Changing a minibinder for a biotin/lipoyl-containing protein

The target is a biotin/lipoyl-containing protein from Rothia kristinae, possibly a single domain of it.

Target sequence: MTDIFTLPDVGEGLTEAEILSWKVAPGHTVESNQVIVEIETAKSVVELPSPFAGTVRRILAEEGQTVEVGAPLIEIAGADAVEDSGDPEAPAGAAEEADGAGPGDRSAPVGAPGRTGHR

Starting minibinder sequence: SSYYLEYYNYIKKKLIEQGLYPRFKKLMKEYGLRRKMLDVIAEAAEKGGIKEVIEAIIRLVEREMPPEEAEEVKKMLEKVLQ

Backbone model:
Amino acid sequence: MTDIFTLPDVGEGLTEAEILSWKVAPGHTVESNQVIVEIETAKSVVELPSPFAGTVRRILAEEGQTVEVGAPLIEIAGADAVEDSGDPEAPAGAAEEADGAGPGDRSAPVGAPGRTGHR
Amino acid sequence: SSYYLEYYNYIKKKLIEQGLYPRFKKLMKEYGLRRKMLDVIAEAAEKGGIKEVIEAIIRLVEREMPPEEAEEVKKMLEKVLQ
């Protein structure tokens, strides 16, 4: 399953933002809530977390590009997939190269809030 | 948010208040320094506060921009410290 993450409304009537810095690259594994891009709004620079877990397939908005709310930013393969009941057991033992082929994890994101309960 | 983004947003706020942010952004974008500025801020913030961050950005622009434009950006950034 492939999911496209679009620019969300991050508040204050956002209509567009500029892509400042991608923290991930095609082939990287990402987790839900992992910071993947820094964007600039009229008021501030903010981090966007990925809403999906999976592997980055392609980046759809380039650094320096201004994008509107709702515009596609990044395609992530395998994100948020629920396991099928009755899956014919594909050999899913493929090693994921989670080391990050790029310097996408050098930022110190602060306080990524847990999305759901801490049980 | 990340603590180093607090420094960026403080600088942005101060430049906006002085009517300088659009020109600052244009120059940084023209020389491809927007992303590099974030990296420089993150590194400098480990060592010090807003003064260290500002000085690190000034060194970046002096390295990457022609002298006249680097001096212009330096003066904008020095106003943030005032």

All structures and binding effects here were computed rather than measured, and may be mistaken.

The first step, R34→E in the binder's third helix, left the modelled interface about as good as before. Arginine had formed salt bridges with the target's E18 and E40 while resting against its L20. Glutamate kept the L20 contact but put a negative charge beside those acids. That this cost so little suggests the bridges were dispensable. The starting design remained the baseline.

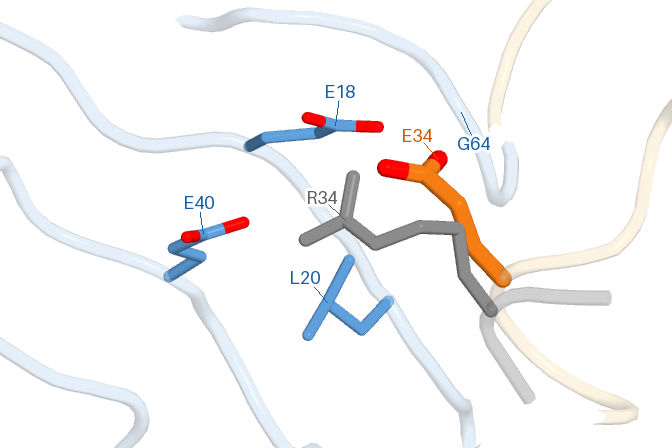
R34→E near the target's E18, L20 and E40, with the old side chain gray, the new one orange and target residues blue. Throughout, dashed lines are the polar contacts of just the one model drawn; the text follows the consensus of the predictions, so the two can differ.

N9→I/K25→R was predicted to diminish binding sharply. In the first helix, N9 had touched the target's S44 and hydrogen-bonded to the backbone of V45, which isoleucine's side chain cannot do. In the second helix, K25 had paired with the target's E18 and E40. Arginine preserved that charge, making N9 the likelier culprit, but the variant had no reliable placement and neither mutation was tested alone.

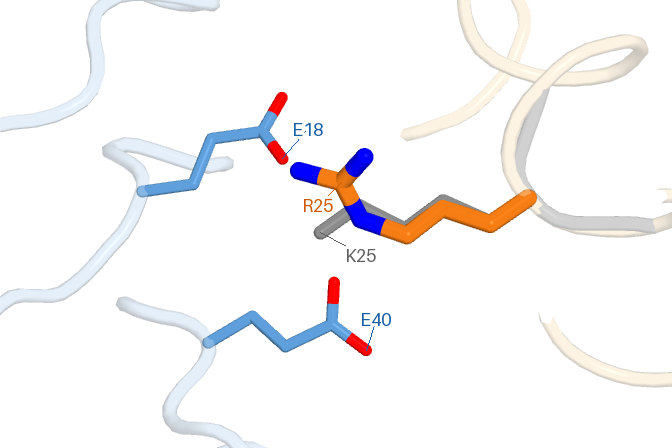
K25→R overlaid on the baseline pose, beside the target's E18 and E40.

With R34→K, the design became far less likely to bind, by the model, and no dependable binding mode emerged. Lysine could in principle have paired with the target's E18 and E40 as arginine did, yet it fared much worse than glutamate. The contacts do not explain this, but it shows that preserving charge need not be safe.

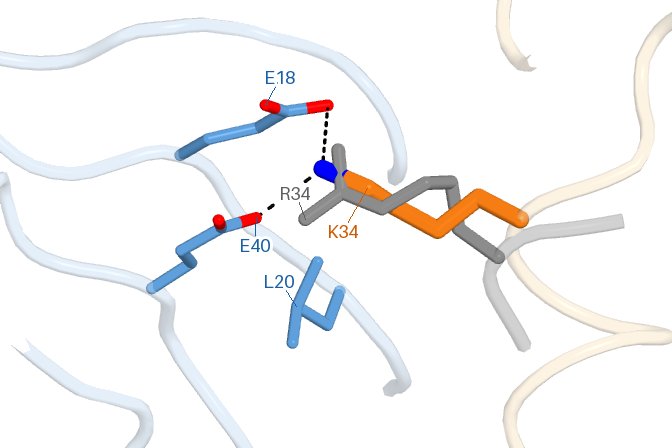
R34→K with the target's E18, L20 and E40.

The modelled interface deteriorated with K25→Y/R34→P. Tyrosine lay against the target's E18 and E40 and hydrogen-bonded to E18, while proline only grazed L20. Binder Y8 gained a hydrogen bond to target E40, and binder K12 lost one to the backbone of target A42. Lost salt bridges, weaker packing or proline's strain on a helix could each have contributed.

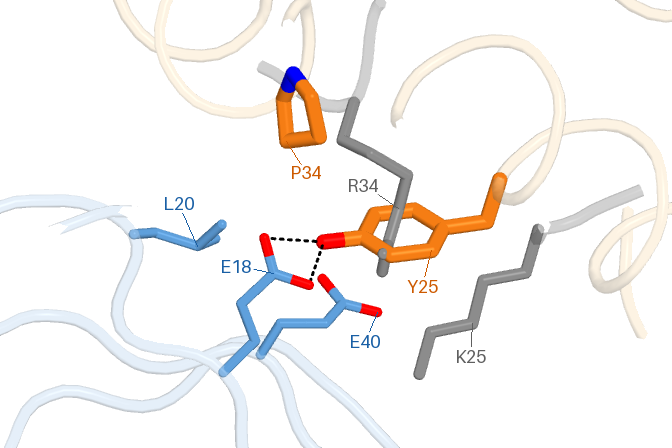
K25→Y/R34→P facing the target's E18, L20 and E40.

L5→Y/R23→E made binding much less likely, by the model, leaving the binder's position uncertain. Binder L5 had nestled against the target's V45 and E47, where a larger aromatic ring may not fit. Binder R23, in the second helix, had no lasting target contact, but reversing its charge could also have hurt against this acidic target.

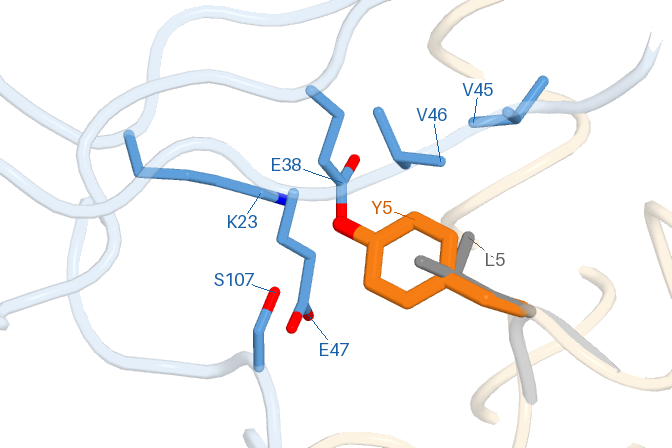
L5→Y superimposed on the baseline pose, near the target's V45, V46 and E47.

Next came K12→R, and the modelled interface improved. Lysine had reached from the first helix to form a salt bridge with the target's E40 and hydrogen bonds to the backbone of T41 and A42. Arginine kept these and turned a simple contact with target K43 into a backbone hydrogen bond. Its broad guanidinium group can donate in several directions, which probably suits the carbonyls of this turn. This variant became the baseline.

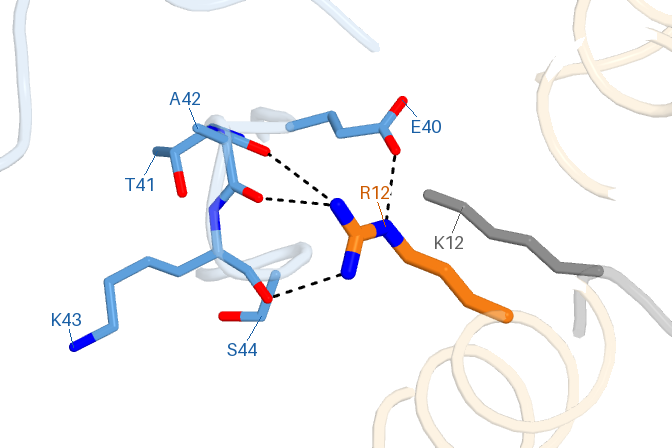
K12→R alongside the target's residues E40 to S44.

Y8→Q/Y21→D was predicted to diminish binding greatly, and the complex could not be modelled with confidence. Binder Y8 had covered the target's V45, while Y21, in the second helix, had leaned on and hydrogen-bonded to target E40. Glutamine offers valine a less hydrophobic partner, and aspartate could repel E40, so either mutation was a plausible cause.

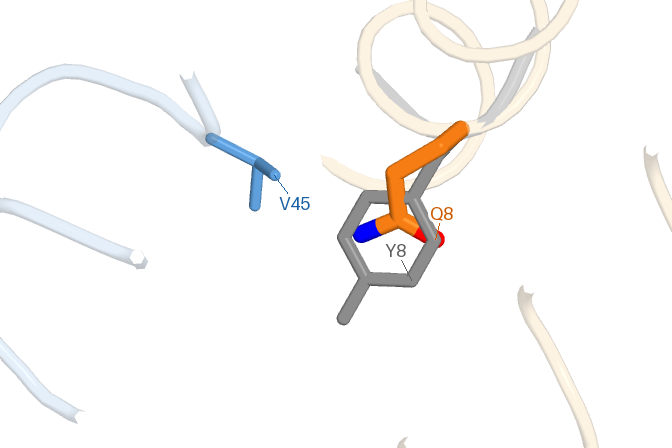
Y8→Q placed on the baseline pose, next to the target's V45.

Under Y21→F/R35→F the modelled interface deteriorated badly, with no trustworthy arrangement of the two proteins. Phenylalanine at binder position 21 lacked the hydroxyl that had bonded to target E40. At position 35, in the third helix, it removed a salt bridge to target E63. Together, these losses suggest that hydrophobic bulk could not replace pairing with the target's acids.

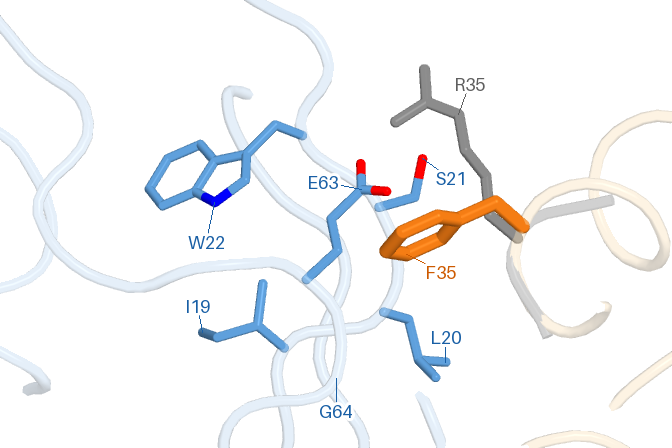
R35→F overlaid on the baseline pose, among the target's L20, S21, W22 and E63.

E6→Y/Y8→M/A42→R/I57→V was predicted to boost binding. Flexible, nonpolar methionine took over tyrosine's contact with target V45, so a ring was not essential there. The binder's new R42, in the third helix, sat near the like-charged target K23, and binder L38 gained a contact with target E38. Positions 6 and 57 made no persistent target contact before or after. The added net positive charge may have suited the acidic surface, but no mutation could be credited individually. All four entered the baseline.

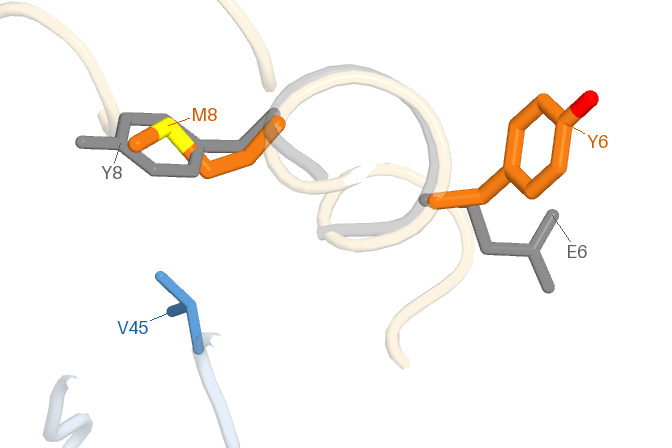
Y8→M and E6→Y, shown with the target's V45.

After Y4→L/R34→H, the design was far less likely to bind, by the model. Near the start of the first helix, leucine still touched target E38 but lost tyrosine's hydrogen bonds to E38 and K23. Histidine gave up the salt bridges to the target's E18 and E40, kept the L20 contact and bonded to the backbone of G64. Since glutamate had been tolerated at position 34, the missing tyrosine hydroxyl was a reasonable suspect, though histidine may also have fitted poorly.

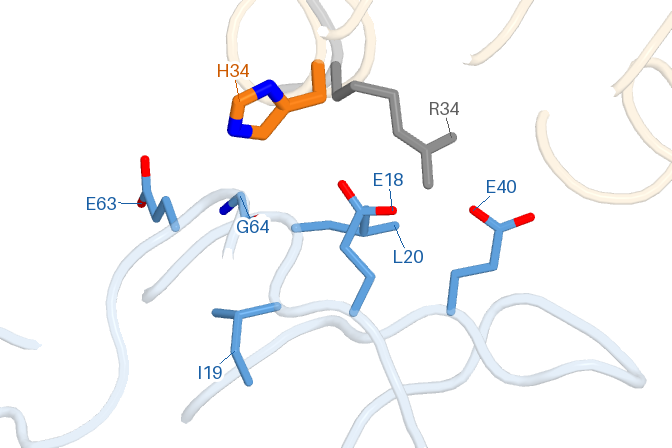
R34→H amid the target's E18, L20, E40 and G64.

A steep deterioration of the modelled interface followed R12→Q/R34→Y, and the binder had no convincing placement. Shorter, neutral glutamine could not reproduce R12's salt bridge to target E40 and may have fallen short of the T41 to K43 backbone. Tyrosine meanwhile put a bulky ring at the position facing target L20, so the cause remained ambiguous.

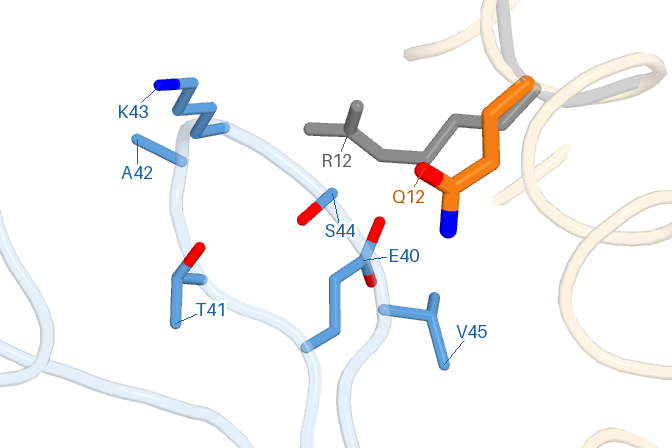
R12→Q set onto the baseline pose, by the target's E40, T41, A42 and K43.

S2→P/R34→M made the design more likely to bind, by the model. In the binder's opening loop, serine had by now only brushed target E47, and proline made no consistent contact in this structure. Methionine dropped the salt bridges to the target's E18 and E40 but stayed against L20, a natural partner for a nonpolar chain. Binder K25 also gained packing against target E40. Methionine's fit may explain the gain, although proline could have helped by stiffening the start of the helix. Both were carried forward.

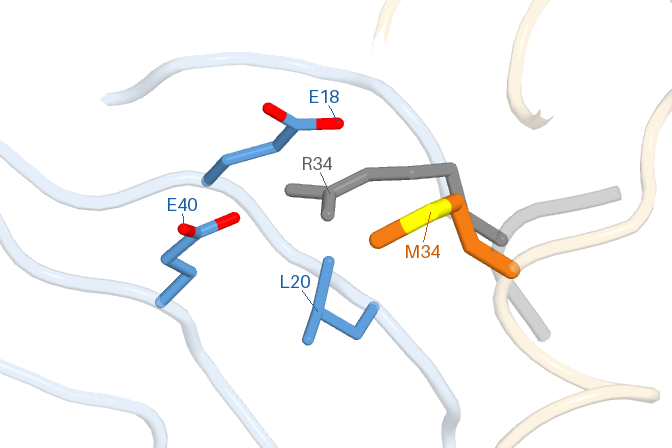
R34→M beside the target's L20, E18 and E40.

The step Y4→F/K29→V/R35→L/L38→G was predicted to diminish binding severely and yielded no credible docked structure. Y4 had hydrogen-bonded to the target's E38 and E47, and K29, in the second helix, had paired with E18. R35 had engaged the target's E63, S21 and W22 backbone, while binder L38 had covered the target's L20 and E38. Polar anchors and hydrophobic cover were removed together, and glycine may have loosened the third helix, so their separate costs are unknown.

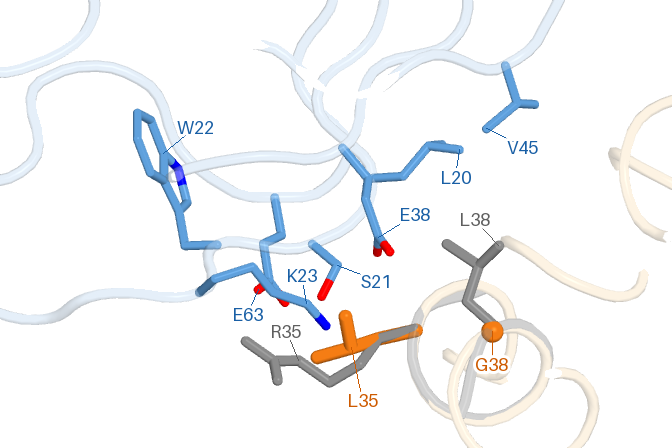
R35→L and L38→G superimposed on the baseline pose, near the target's L20, S21, W22, E38 and E63.

With Y3→L/K51→R, the modelled interface improved. Neither position, in the binder's first and fourth helices respectively, held a stable contact with the target before or after. The binder shifted on the target, however, and its Y4 came to rest against target E47. Any benefit was presumably indirect, and the contacts do not reveal which mutation was responsible. The pair joined the baseline.

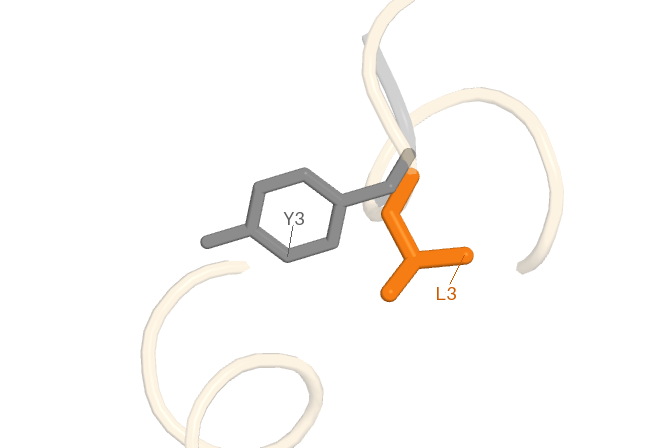
Y3→L, with no target residue close enough to be drawn.

Y4→P/N9→Q left the design much less likely to bind, by the model, and its orientation unresolved. Proline removed the ring and hydroxyl that had engaged the target's E38 and E47. Glutamine retained N9's amide, but its extra carbon may have misaligned the hydrogen bond to the backbone of target V45. Either could account for the loss.

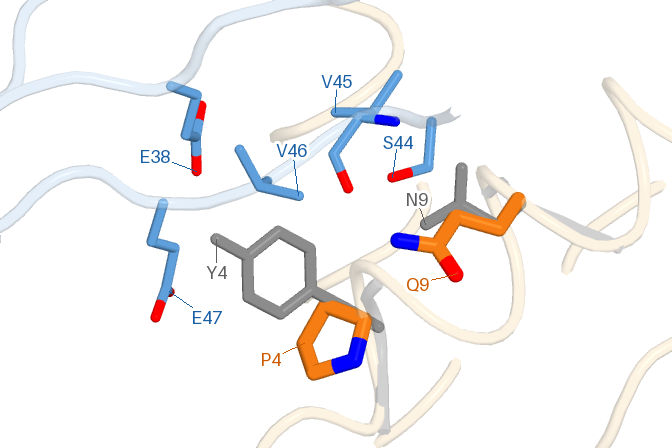
Y4→P/N9→Q overlaid on the baseline pose, with the target's E38, S44, V45 and E47.

P2→K/R12→Y/M34→Q/R35→Y was predicted to diminish binding heavily, and no reliable complex formed in the model. In the baseline, P2 had come to touch target E47, and M34 lay on target L20. Both became polar, while the tyrosines removed the charges that R12 and R35 had offered the target's E40 and E63. Losing those arginines was a likely, though unisolated, cause.

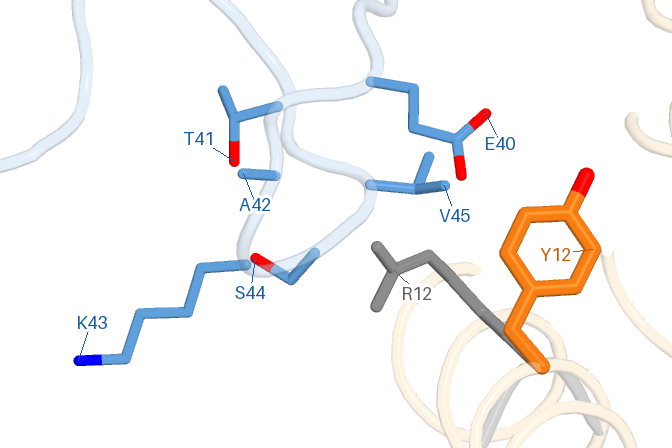
R12→Y placed on the baseline pose, along the target's residues E40 to V45.

The best design was therefore the baseline reached with Y3→L/K51→R. It carried S2→P/Y3→L/E6→Y/Y8→M/K12→R/R34→M/A42→R/K51→R/I57→V, had a confidently modelled interface and was far more likely to bind than the start, by the model.

Final sequence: SPLYLYYMNYIRKKLIEQGLYPRFKKLMKEYGLMRKMLDVIREAAEKGGIREVIEAVIRLVEREMPPEEAEEVKKMLEKVLQ

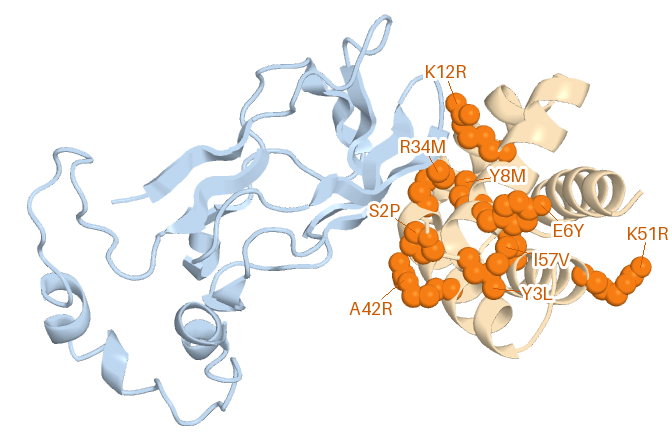
The final complex, with the target pale blue, the binder pale orange and side chains that differ from the start as orange spheres.

The predictions favor a binder that covers the target's exposed hydrophobic strand residues and pairs with the surrounding glutamates. Binder L5 and M8 covered target V45, while binder M34 and L38 covered target L20. The clearest preference, supported by a single mutation, was for arginine at binder position 12, reaching target E40 and the T41 to K43 backbone.

Around these, the predictions favor keeping tyrosine hydroxyls at binder positions 4 and 21, for the target's E38/E47 and E40 respectively, and the short amide of N9 for the target's V45 backbone. They also favor positive side chains at binder positions 25 and 29, facing target E18, and at 35, facing target E63. Binder R42 finished paired with target E38, despite the nearby K23. These assignments are tentative, since those positions only changed in combination with others.

The predictions argue against stripping out these polar anchors, enlarging L5 or reducing L38 to glycine. They also argue against assuming that every salt bridge helps: binder position 34 did without its bridges, while lysine there was predicted to diminish binding sharply.